Mutating a minibinder against an Apibacter DUF1573 protein

The target was a DUF1573 domain-containing protein from Apibacter, possibly just one domain of it.

Target sequence: MKKFILSSAFLLGTYIFSNAQEIKIINYDNNTVDYGKINKGSDGKRIVKIQNIGDKPLIISNINTSCGCTVPQWPTEPIAPGKKGEITVTYNTSNVGKFSRTITISSNDEKKPNLPVKIEGTVIASETLPNIKK

Starting binder: GDQQQDDDDELVDFDQFAQQTDFARQYRRDRRGRRIYREFLREFRRMYRRNGPRRYSRSKFRRMWRSYYRIERRAA

Predicted starting complex, target first:
Amino acid sequence: MKKFILSSAFLLGTYIFSNAQEIKIINYDNNTVDYGKINKGSDGKRIVKIQNIGDKPLIISNINTSCGCTVPQWPTEPIAPGKKGEITVTYNTSNVGKFSRTITISSNDEKKPNLPVKIEGTVIASETLPNIKK
Amino acid sequence: GDQQQDDDDELVDFDQFAQQTDFARQYRRDRRGRRIYREFLREFRRMYRRNGPRRYSRSKFRRMWRSYYRIERRAA
């Protein structure tokens, strides 16, 4: 059959690969900061490590938070290709219960300009560890 | 006078600022520098528009530009 046509090969020539700035969270899976089970009043601070896996500078313009979460610190200067930055996230652990919150990292990443990051876990009633092994 | 360009805390409309700044003239004889500046302006403008009205001071803009330029200038 001579209907094997050049049009199939032509299709791939129209895509331009993009290596622009790209944000990746490297120390948590699925863009989710999972606290697991934590005691009421425990340390709610977590460090989200990000990497610029693109070939242009990554700029974080803002981080929006929801109730119960704060982001007191994030990189304010461009992150060079291959370099890493740290975003500090703090959850208020004063309320017992399961939580699921979202923060949004806004950047010049064109594929993910507003990257949602899940903040989840369960705050359990404060319990005294019955046996401190020291 | 014209010292308004040096007010570090003045909030500016980015599109108007980018058109009227002398940053590109500083790189008149530096084709790579001019390309880097145009890339920076494009990225900064996109973020500004995407995130709604965000006010930027001249000092913050200049710091971000210097860092961006250093990164891109060192790239092989």
């Amino acid at each position: 059959m001579k209907k094997f046509i050049l049009s199939s090969a032509f299709l791939l020539g129209t895509y331009i690969f993009s290596n622009a700035q790209e944000i990746k969270i490297i120390n948590y899976d699925n863009n989710t900061v999972d606290y697991g089970k934590i005691n009421k009043g425990s340390d709610g601070k977590r460090i989200v490590k990000i990497q610029n896996i693109g070939d242009k500078p990554l700029i974080i313009s803002n981080i929006n938070t929801s109730c119960g979460c704060t982001v007191p610190q994030w990189p304010t200067e461009p992150i060079a290709p291959g370099k890493k930055g740290e975003i500090t996230v703090t959850y208020n652990t004063s309320n017992v219960g399961k939580f699921s919150r979202t923060i949004t990292i806004s950047s010049n990443d064109e594929k993910k300009p507003n990257l949602p990051v899940k903040i989840e876990g369960t705050v359990i009633a404060s319990e005294t560890l019955p046996n401190i092994k020291k | 006078g014209d010292q308004q360009q040096d007010d570090d805390d003045e909030l500016v409309d980015f599109d108007q600022f980018a058109q009227q700044t002398d940053f590109a003239r500083q790189y008149r004889r530096d084709r790579r520098g001019r390309r880097i500046y145009r890339e920076f302006l494009r990225e900064f403008r996109r973020m500004y528009r995407r995130n709604g009205p965000r006010r930027y001071s001249r000092s913050k803009f200049r710091r971000m530009w210097r860092s961006y330029y250093r990164i891109e200038r060192r790239a092989a």

Every structure and binding outcome here came from prediction, and none from measurement.

The first variant changed the binder's fourth helix with p.Phe44Met, p.Met47Leu and p.Asn51His. Phe44 had no stable contact, Met47 lay against target Ile59, Ser61 and Asn108, and Asn51 hydrogen-bonded to target Ser61. Under these mutations, predicted affinity moved upward, and the variant became the incumbent. Met44 grazed target Ile59, while Leu47 kept the methionine's partners and added target Ser107. His51 rested on target Ser106 and hydrogen-bonded to Asn114. Covering more of these strands probably helped, though no mutation could be credited alone.

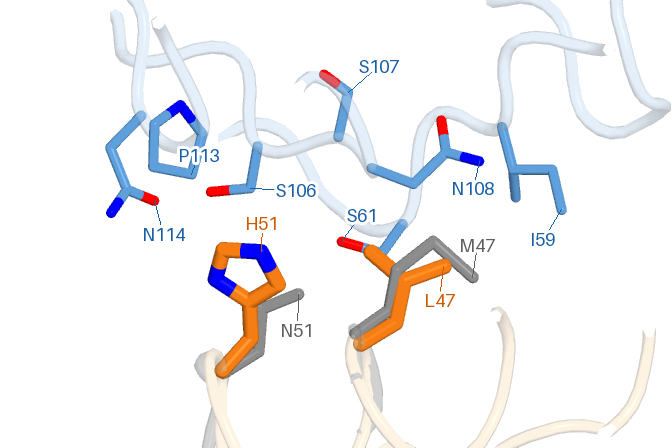
Binder p.Met47Leu and p.Asn51His, with old side chains gray, new ones orange, and target residues including Ile59, Ser106 and Asn114 blue. Only one of the repeated predictions is pictured each time, with dashes for its possible hydrogen bonds; the description keeps to bonds found in a majority of the models.

Next came p.Tyr56Ile, p.Ser67Val and p.Glu72Tyr. Tyr56, in a binder loop, brushed target Ile60 and Ser61. In the fifth helix, Ser67 touched target Glu77 and Pro78, and Glu72 formed a salt bridge with target Lys56 beside Pro57. The mutations left a weaker predicted binder. Val67 kept the same neighbours, but Ile56 lost contact and Tyr72 retained only target Pro57. Losing the charge pair, along with His51's bond to target Asn114, may explain the drop.

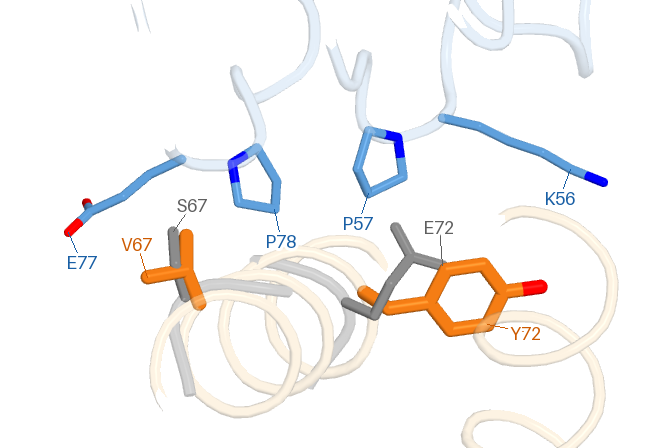
Binder p.Ser67Val and p.Glu72Tyr near target Lys56, Pro57, Glu77 and Pro78.

The third variant combined p.Asp15Glu, p.Tyr56Arg and p.Trp65Phe. Of the old residues, only Tyr56 reached the target, lightly, at Ile60 and Ser61. With these introduced, we saw much tighter predicted binding, and this became the incumbent. Arg56 hydrogen-bonded to the backbone of target Ser61, while Glu15 and Phe65 stayed off the interface. Binder Met44 also settled onto target Ile59, and binder Arg54 onto target Asn62. A long hydrogen-bond donor plausibly suited that backbone, although the other mutations could have acted through the binder's fold.

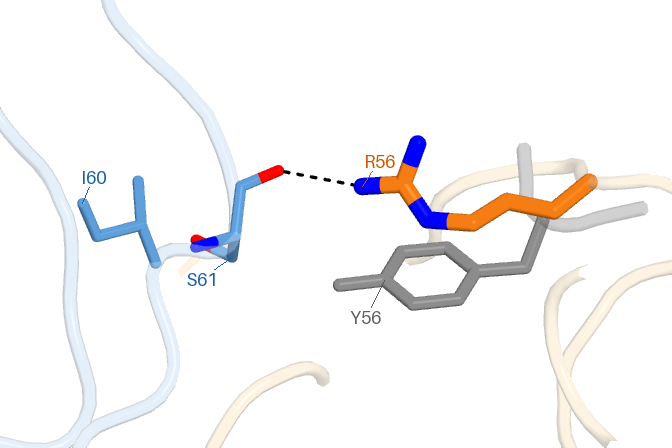
Binder p.Tyr56Arg beside target Ile60 and Ser61.

Then came p.Leu11Ile, p.Arg56Gly and p.Tyr68Phe. Leu11 had no lasting contact, Arg56 held the backbone of target Ser61, and Tyr68 covered target Pro57, Ile59 and Pro78. Computed affinity moved downward. Phe68 covered the same nonpolar patch and Ile11 remained uninvolved, but Gly56 had no side chain to offer, and binder Arg54 left target Asn62. The loop's lost hold seemed the likeliest cause.

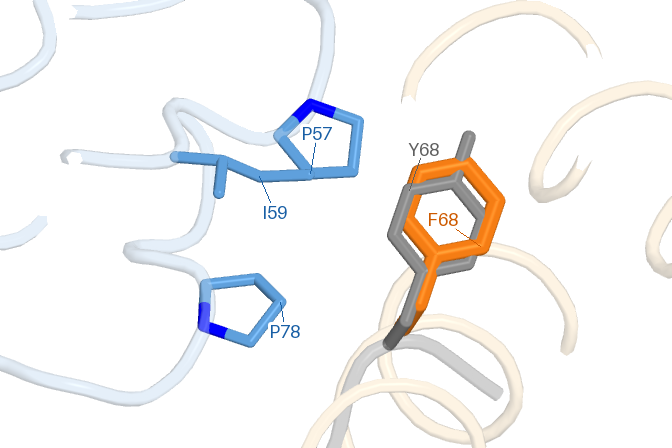
Binder p.Tyr68Phe with target Pro57, Ile59 and Pro78.

Another variant carried p.Glu43Asp, p.Met44Ile and p.Ser67Ala. Glu43 hydrogen-bonded to target Asn108, Met44 leaned on target Ile59, and Ser67 touched target Pro78. These left the binder far weaker in the model. Ile44 and Ala67 kept their partners, but the shorter Asp43 only skimmed target Gln21 and Asn108. Binder His51 also lost a bond it had by then formed with the backbone of target Ser107, so weakened polar anchoring may have contributed.

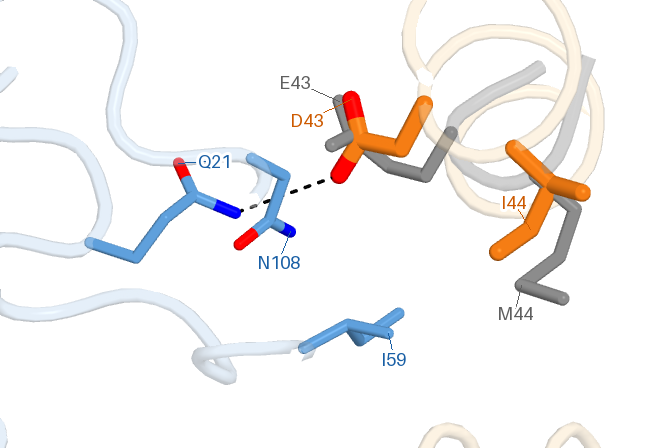
Binder p.Glu43Asp and p.Met44Ile near target Gln21, Ile59 and Asn108.

The sixth variant tried p.Met44Phe, p.Arg46Lys and p.Leu47Thr. Met44 met target Ile59, Arg46 paired with target Glu110, and Leu47 nestled among target Ile59, Ser61, Ser107 and Asn108. The prediction showed looser binding. Lys46 preserved the salt bridge, and Thr47 gained hydrogen bonds to target Ser61 and the Ser107 backbone. However, Thr47 lost target Ile59 and Phe44 hardly reached it, suggesting that new polar bonds did not repay the lost hydrophobic packing.

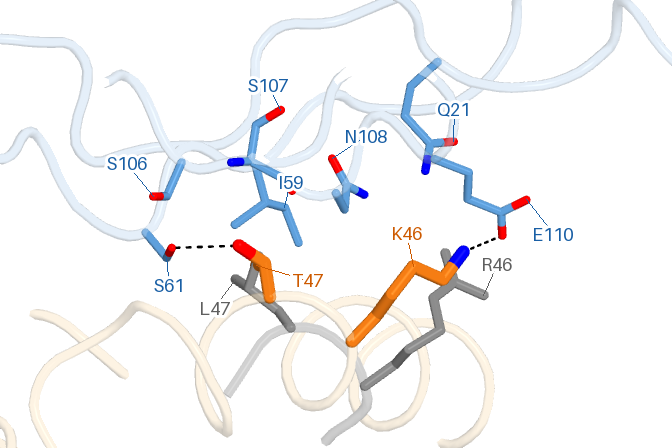
Binder p.Leu47Thr and p.Arg46Lys with target Ile59, Ser61, Ser107 and Glu110.

Next were p.Glu43Asp, p.Ser67Asn and p.Tyr68Phe, replacing the binder's link to target Asn108, a contact with target Pro78, and the ring over target Pro57, Ile59 and Pro78. Under this set, predicted affinity fell steeply. Those contacts all survived, and Asn67 even added a hydrogen bond to target Glu77. The binder shifted position, though, and His51 lost the backbone of target Ser107. The contacts alone did not explain so large a fall.

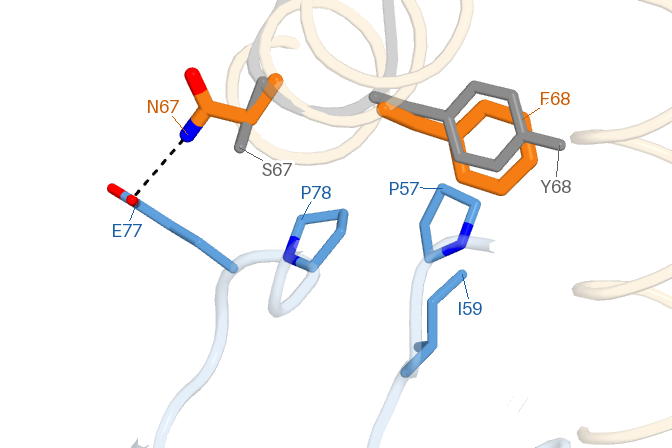
Binder p.Tyr68Phe and p.Ser67Asn near target Pro57, Ile59, Glu77 and Pro78.

The eighth variant brought p.Arg46Ala, p.Tyr48Gln and p.Ile71Thr. Arg46 formed the salt bridge to target Glu110, Tyr48 grazed target Ser61, and Ile71 sat on target Pro57, Pro78 and Ala80. The result was predicted to be about an equally good binder, and the incumbent stayed. Ala46 and Gln48 made no stable contacts, and Thr71 kept target Pro57 and Ala80. The salt bridge apparently mattered little, perhaps because water competes well for exposed charges.

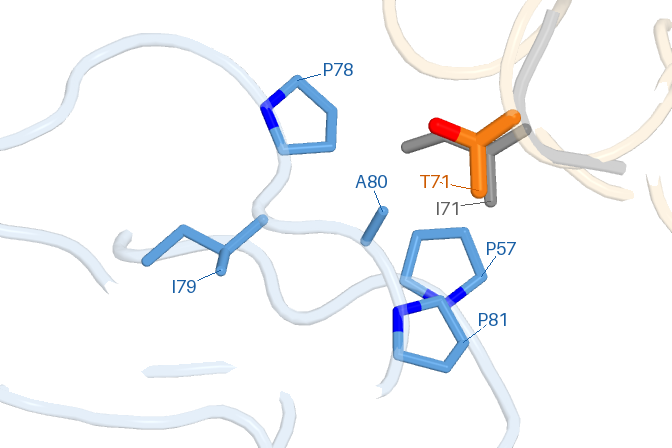
Binder p.Ile71Thr among target Pro57, Pro78 and Ala80.

Then followed p.Glu43Gln, p.Leu47Ile and p.Glu72Arg. Glu43 bonded to target Asn108, Leu47 spanned target Ile59, Ser61, Ser107 and Asn108, and Glu72 paired with target Lys56. With these introduced, modelled binding was much looser. Gln43 kept its bond, but Ile47 lost target Ser107, and binder His51 and Arg56 lost their backbone bonds. Arg72 gave up the salt bridge and brought a positive charge toward the target's lysine, which probably added to the damage.

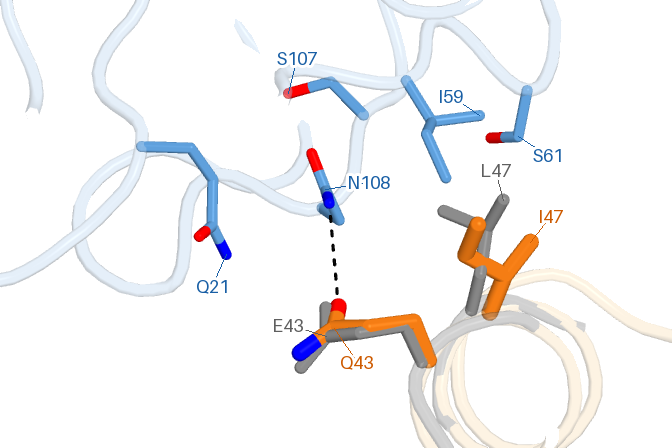
Binder p.Leu47Ile and p.Glu43Gln near target Ile59, Ser61, Ser107 and Asn108.

The tenth variant held p.Leu47Ile, p.Tyr48Phe and p.Tyr68Leu. Leu47 and Tyr68 both pressed on target Ile59 and its surroundings, while Tyr48 only brushed target Ser61. Predicted affinity dropped sharply. The binder could not be placed reliably, so no new contacts could be read. All three replacements were hydrophobic, hinting that shape mattered as well as greasiness.

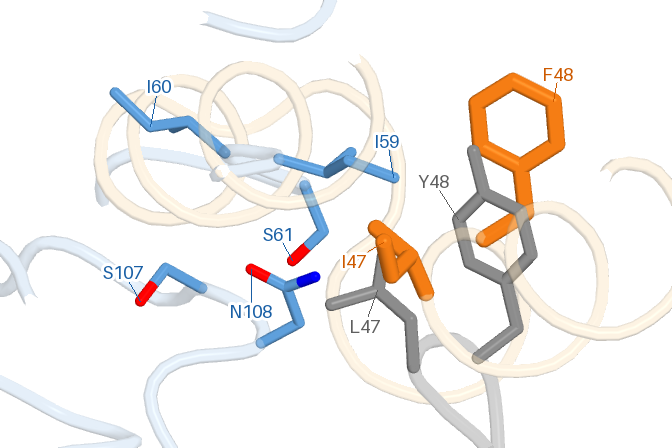
Binder p.Leu47Ile and p.Tyr48Phe laid onto the incumbent's pose, near target Ile59, Ser61 and Ser107.

After that came p.Glu43Gln, p.Leu47Pro and p.Ser67Gly, at residues touching target Asn108, the site around Ile59, and Pro78, respectively. They left a much weaker predicted binder, with no trustworthy binding position. Proline interrupts a helix's backbone hydrogen bonds and glycine makes it more flexible, so both contact helices may have suffered.

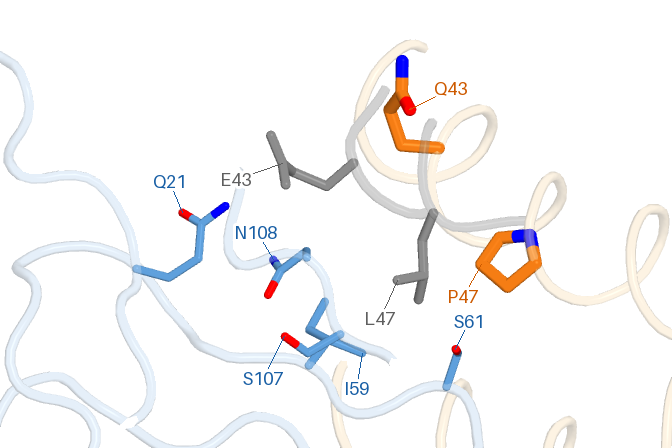
Binder p.Leu47Pro and p.Glu43Gln laid onto the incumbent's pose, near target Ile59, Ser107 and Asn108.

The twelfth variant made p.His51Leu, p.Tyr68Arg and p.Glu72Leu. His51 lay on target Ser106 and Pro113 and bonded to Asn114 and the Ser107 backbone. Tyr68 covered the target's nonpolar patch, and Glu72 paired with target Lys56. We saw far looser computed binding, and the placement was again uncertain. Leucines cannot replace those polar interactions, and arginine probably suited the nonpolar patch poorly.

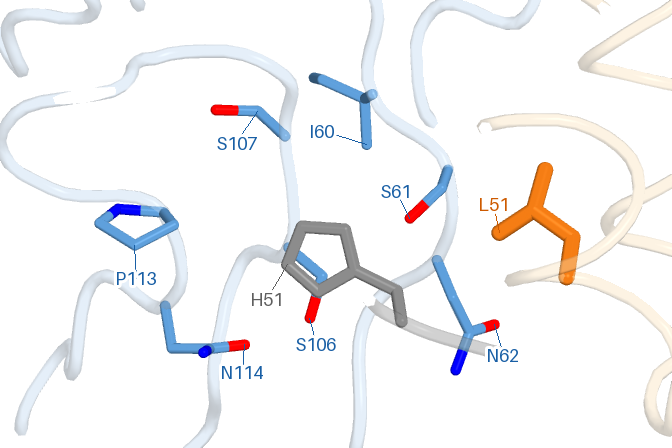
Binder p.His51Leu laid onto the incumbent's pose, near target Ser106, Ser107, Pro113 and Asn114.

Next came p.Arg50Asn, p.Met64Gln and p.Ser67Val. Arg50 rested on target Pro113, Met64 skimmed target Ile59, Thr76 and Pro78, and Ser67 touched that same Pro78. Predicted affinity moved downward. Gln64 bonded to the backbone of target Thr76, and Val67 added target Glu77. But Asn50 lost contact, binder His51 lost target Ser107, and binder Arg54 left target Asn62. Those losses may have outweighed the fifth helix's gains.

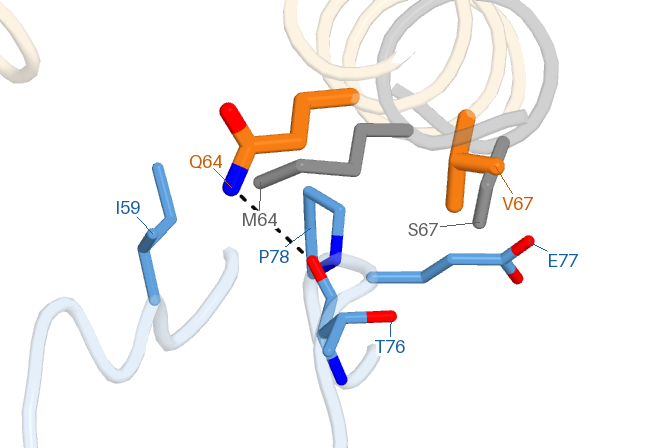
Binder p.Met64Gln and p.Ser67Val near target Ile59, Thr76, Glu77 and Pro78.

Another set was p.Arg56Ile, p.Lys60Arg and p.Ser67Thr. Arg56 held the target's Ser61 backbone, Lys60 grazed target Thr76, and Ser67 touched target Pro78. This left the binder weaker by prediction. Arg60 reached target Trp74 and the backbones of Ile60 and Thr76, and Thr67 bonded to target Glu77. Yet Ile56 made no lasting contact, and binder Met44 and His51 lost partners. The new contacts apparently could not replace the established ones.

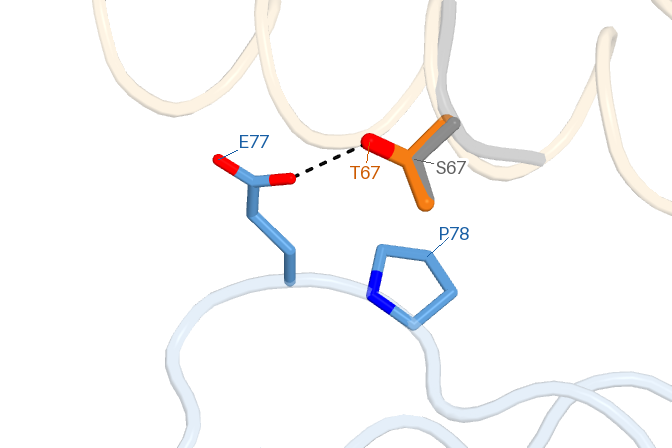
Binder p.Ser67Thr beside target Glu77 and Pro78.

The fifteenth variant introduced p.Arg46Asn, p.Leu47Asp and p.Glu72Asp. Arg46 and Glu72 paired with target Glu110 and Lys56, and Leu47 occupied the site by target Ile59. Predicted binding became much looser. Both salt bridges vanished, Asp47 made only a hydrogen bond to target Ser61, and binder Met44 left target Ile59. A charge in place of the packed leucine was probably costly, and aspartate at 72 may have been too short.

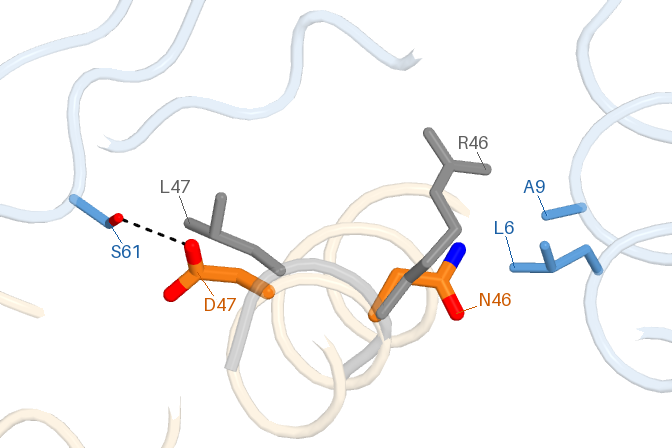
Binder p.Leu47Asp and p.Arg46Asn, with the old binder laid onto the new pose, and target Leu6, Ala9 and Ser61.

Then came p.Leu47Arg, p.Arg54Tyr and p.Arg56Met. Leu47 sat by target Ile59, Arg54 lay along target Asn62, and Arg56 bonded to the target's Ser61 backbone. Under these mutations, modelled affinity fell a long way. Arg47 bonded to target Ser61 but abandoned Ile59, Tyr54 only brushed that serine, and Met56 lost contact. Binder His51 also shed much of its hold. The likely problem was losing hydrophobic packing and the loop's grip together.

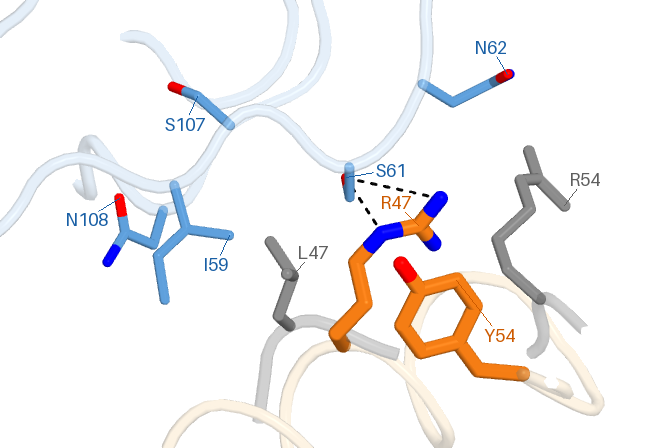
Binder p.Leu47Arg and p.Arg54Tyr near target Ile59, Ser61 and Asn62.

The seventeenth variant combined p.Glu43Ser, p.His51Thr and p.Arg54Asn. Glu43 bonded to target Asn108, His51 engaged target Ser106, Ser107, Pro113 and Asn114, and Arg54 touched target Asn62. These left a far weaker predicted binder. Ser43 still bonded to target Asn108, but Thr51 and Asn54 lost contact, and binder Arg56 let go of target Ser61. The smaller side chains at 51 and 54 probably could not span the gap.

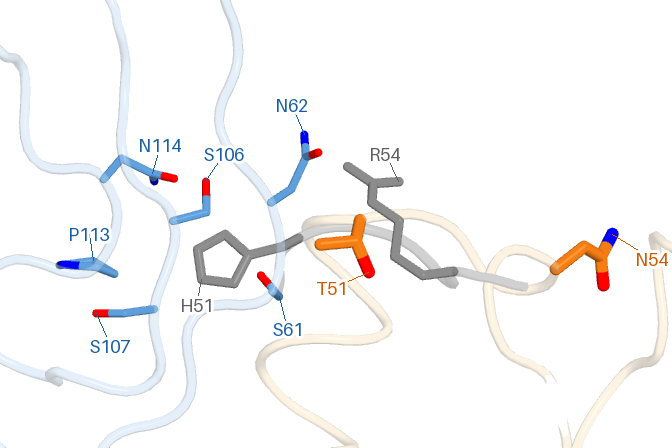
Binder p.His51Thr and p.Arg54Asn near target Asn62, Ser106, Pro113 and Asn114.

The best design was therefore the third variant, carrying p.Asp15Glu, p.Phe44Met, p.Met47Leu, p.Asn51His, p.Tyr56Arg and p.Trp65Phe. It was predicted to bind far better than the starting design, with a confidently modelled interface.

Final binder: GDQQQDDDDELVDFEQFAQQTDFARQYRRDRRGRRIYREFLREMRRLYRRHGPRRRSRSKFRRMFRSYYRIERRAA

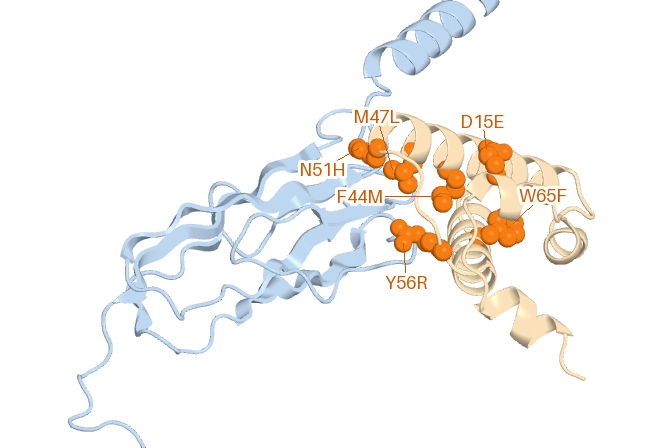
The final complex, with the target pale blue, the binder pale orange, and side chains that differ from the start as orange spheres.

Since mutations always came in groups, the preferences at single positions remain inferences. The predictions favored hydrophobic cover for target Ile59, from binder Met44 and Leu47, with Tyr68 extending it over target Pro57 and Pro78. Around that patch they favored polar side chains with reach: His51 for target Asn114 and the Ser107 backbone, Arg56 for the target's Ser61 backbone, and Glu72 for target Lys56. Binder Arg50 and Arg54, against target Pro113 and Asn62, also seemed worth keeping. So did Glu43, although its bond to target Asn108 did not explain why, since replacements could make it too.

The predictions tolerated a combined change at binder positions 46, 48 and 71. They disfavored variants with polar, charged or beta-branched residues at 47, proline or glycine in the contact helices, a nonpolar residue at 56, or a positive charge facing target Lys56, and they did not reward extra hydrogen bonds gained at the expense of packing on target Ile59.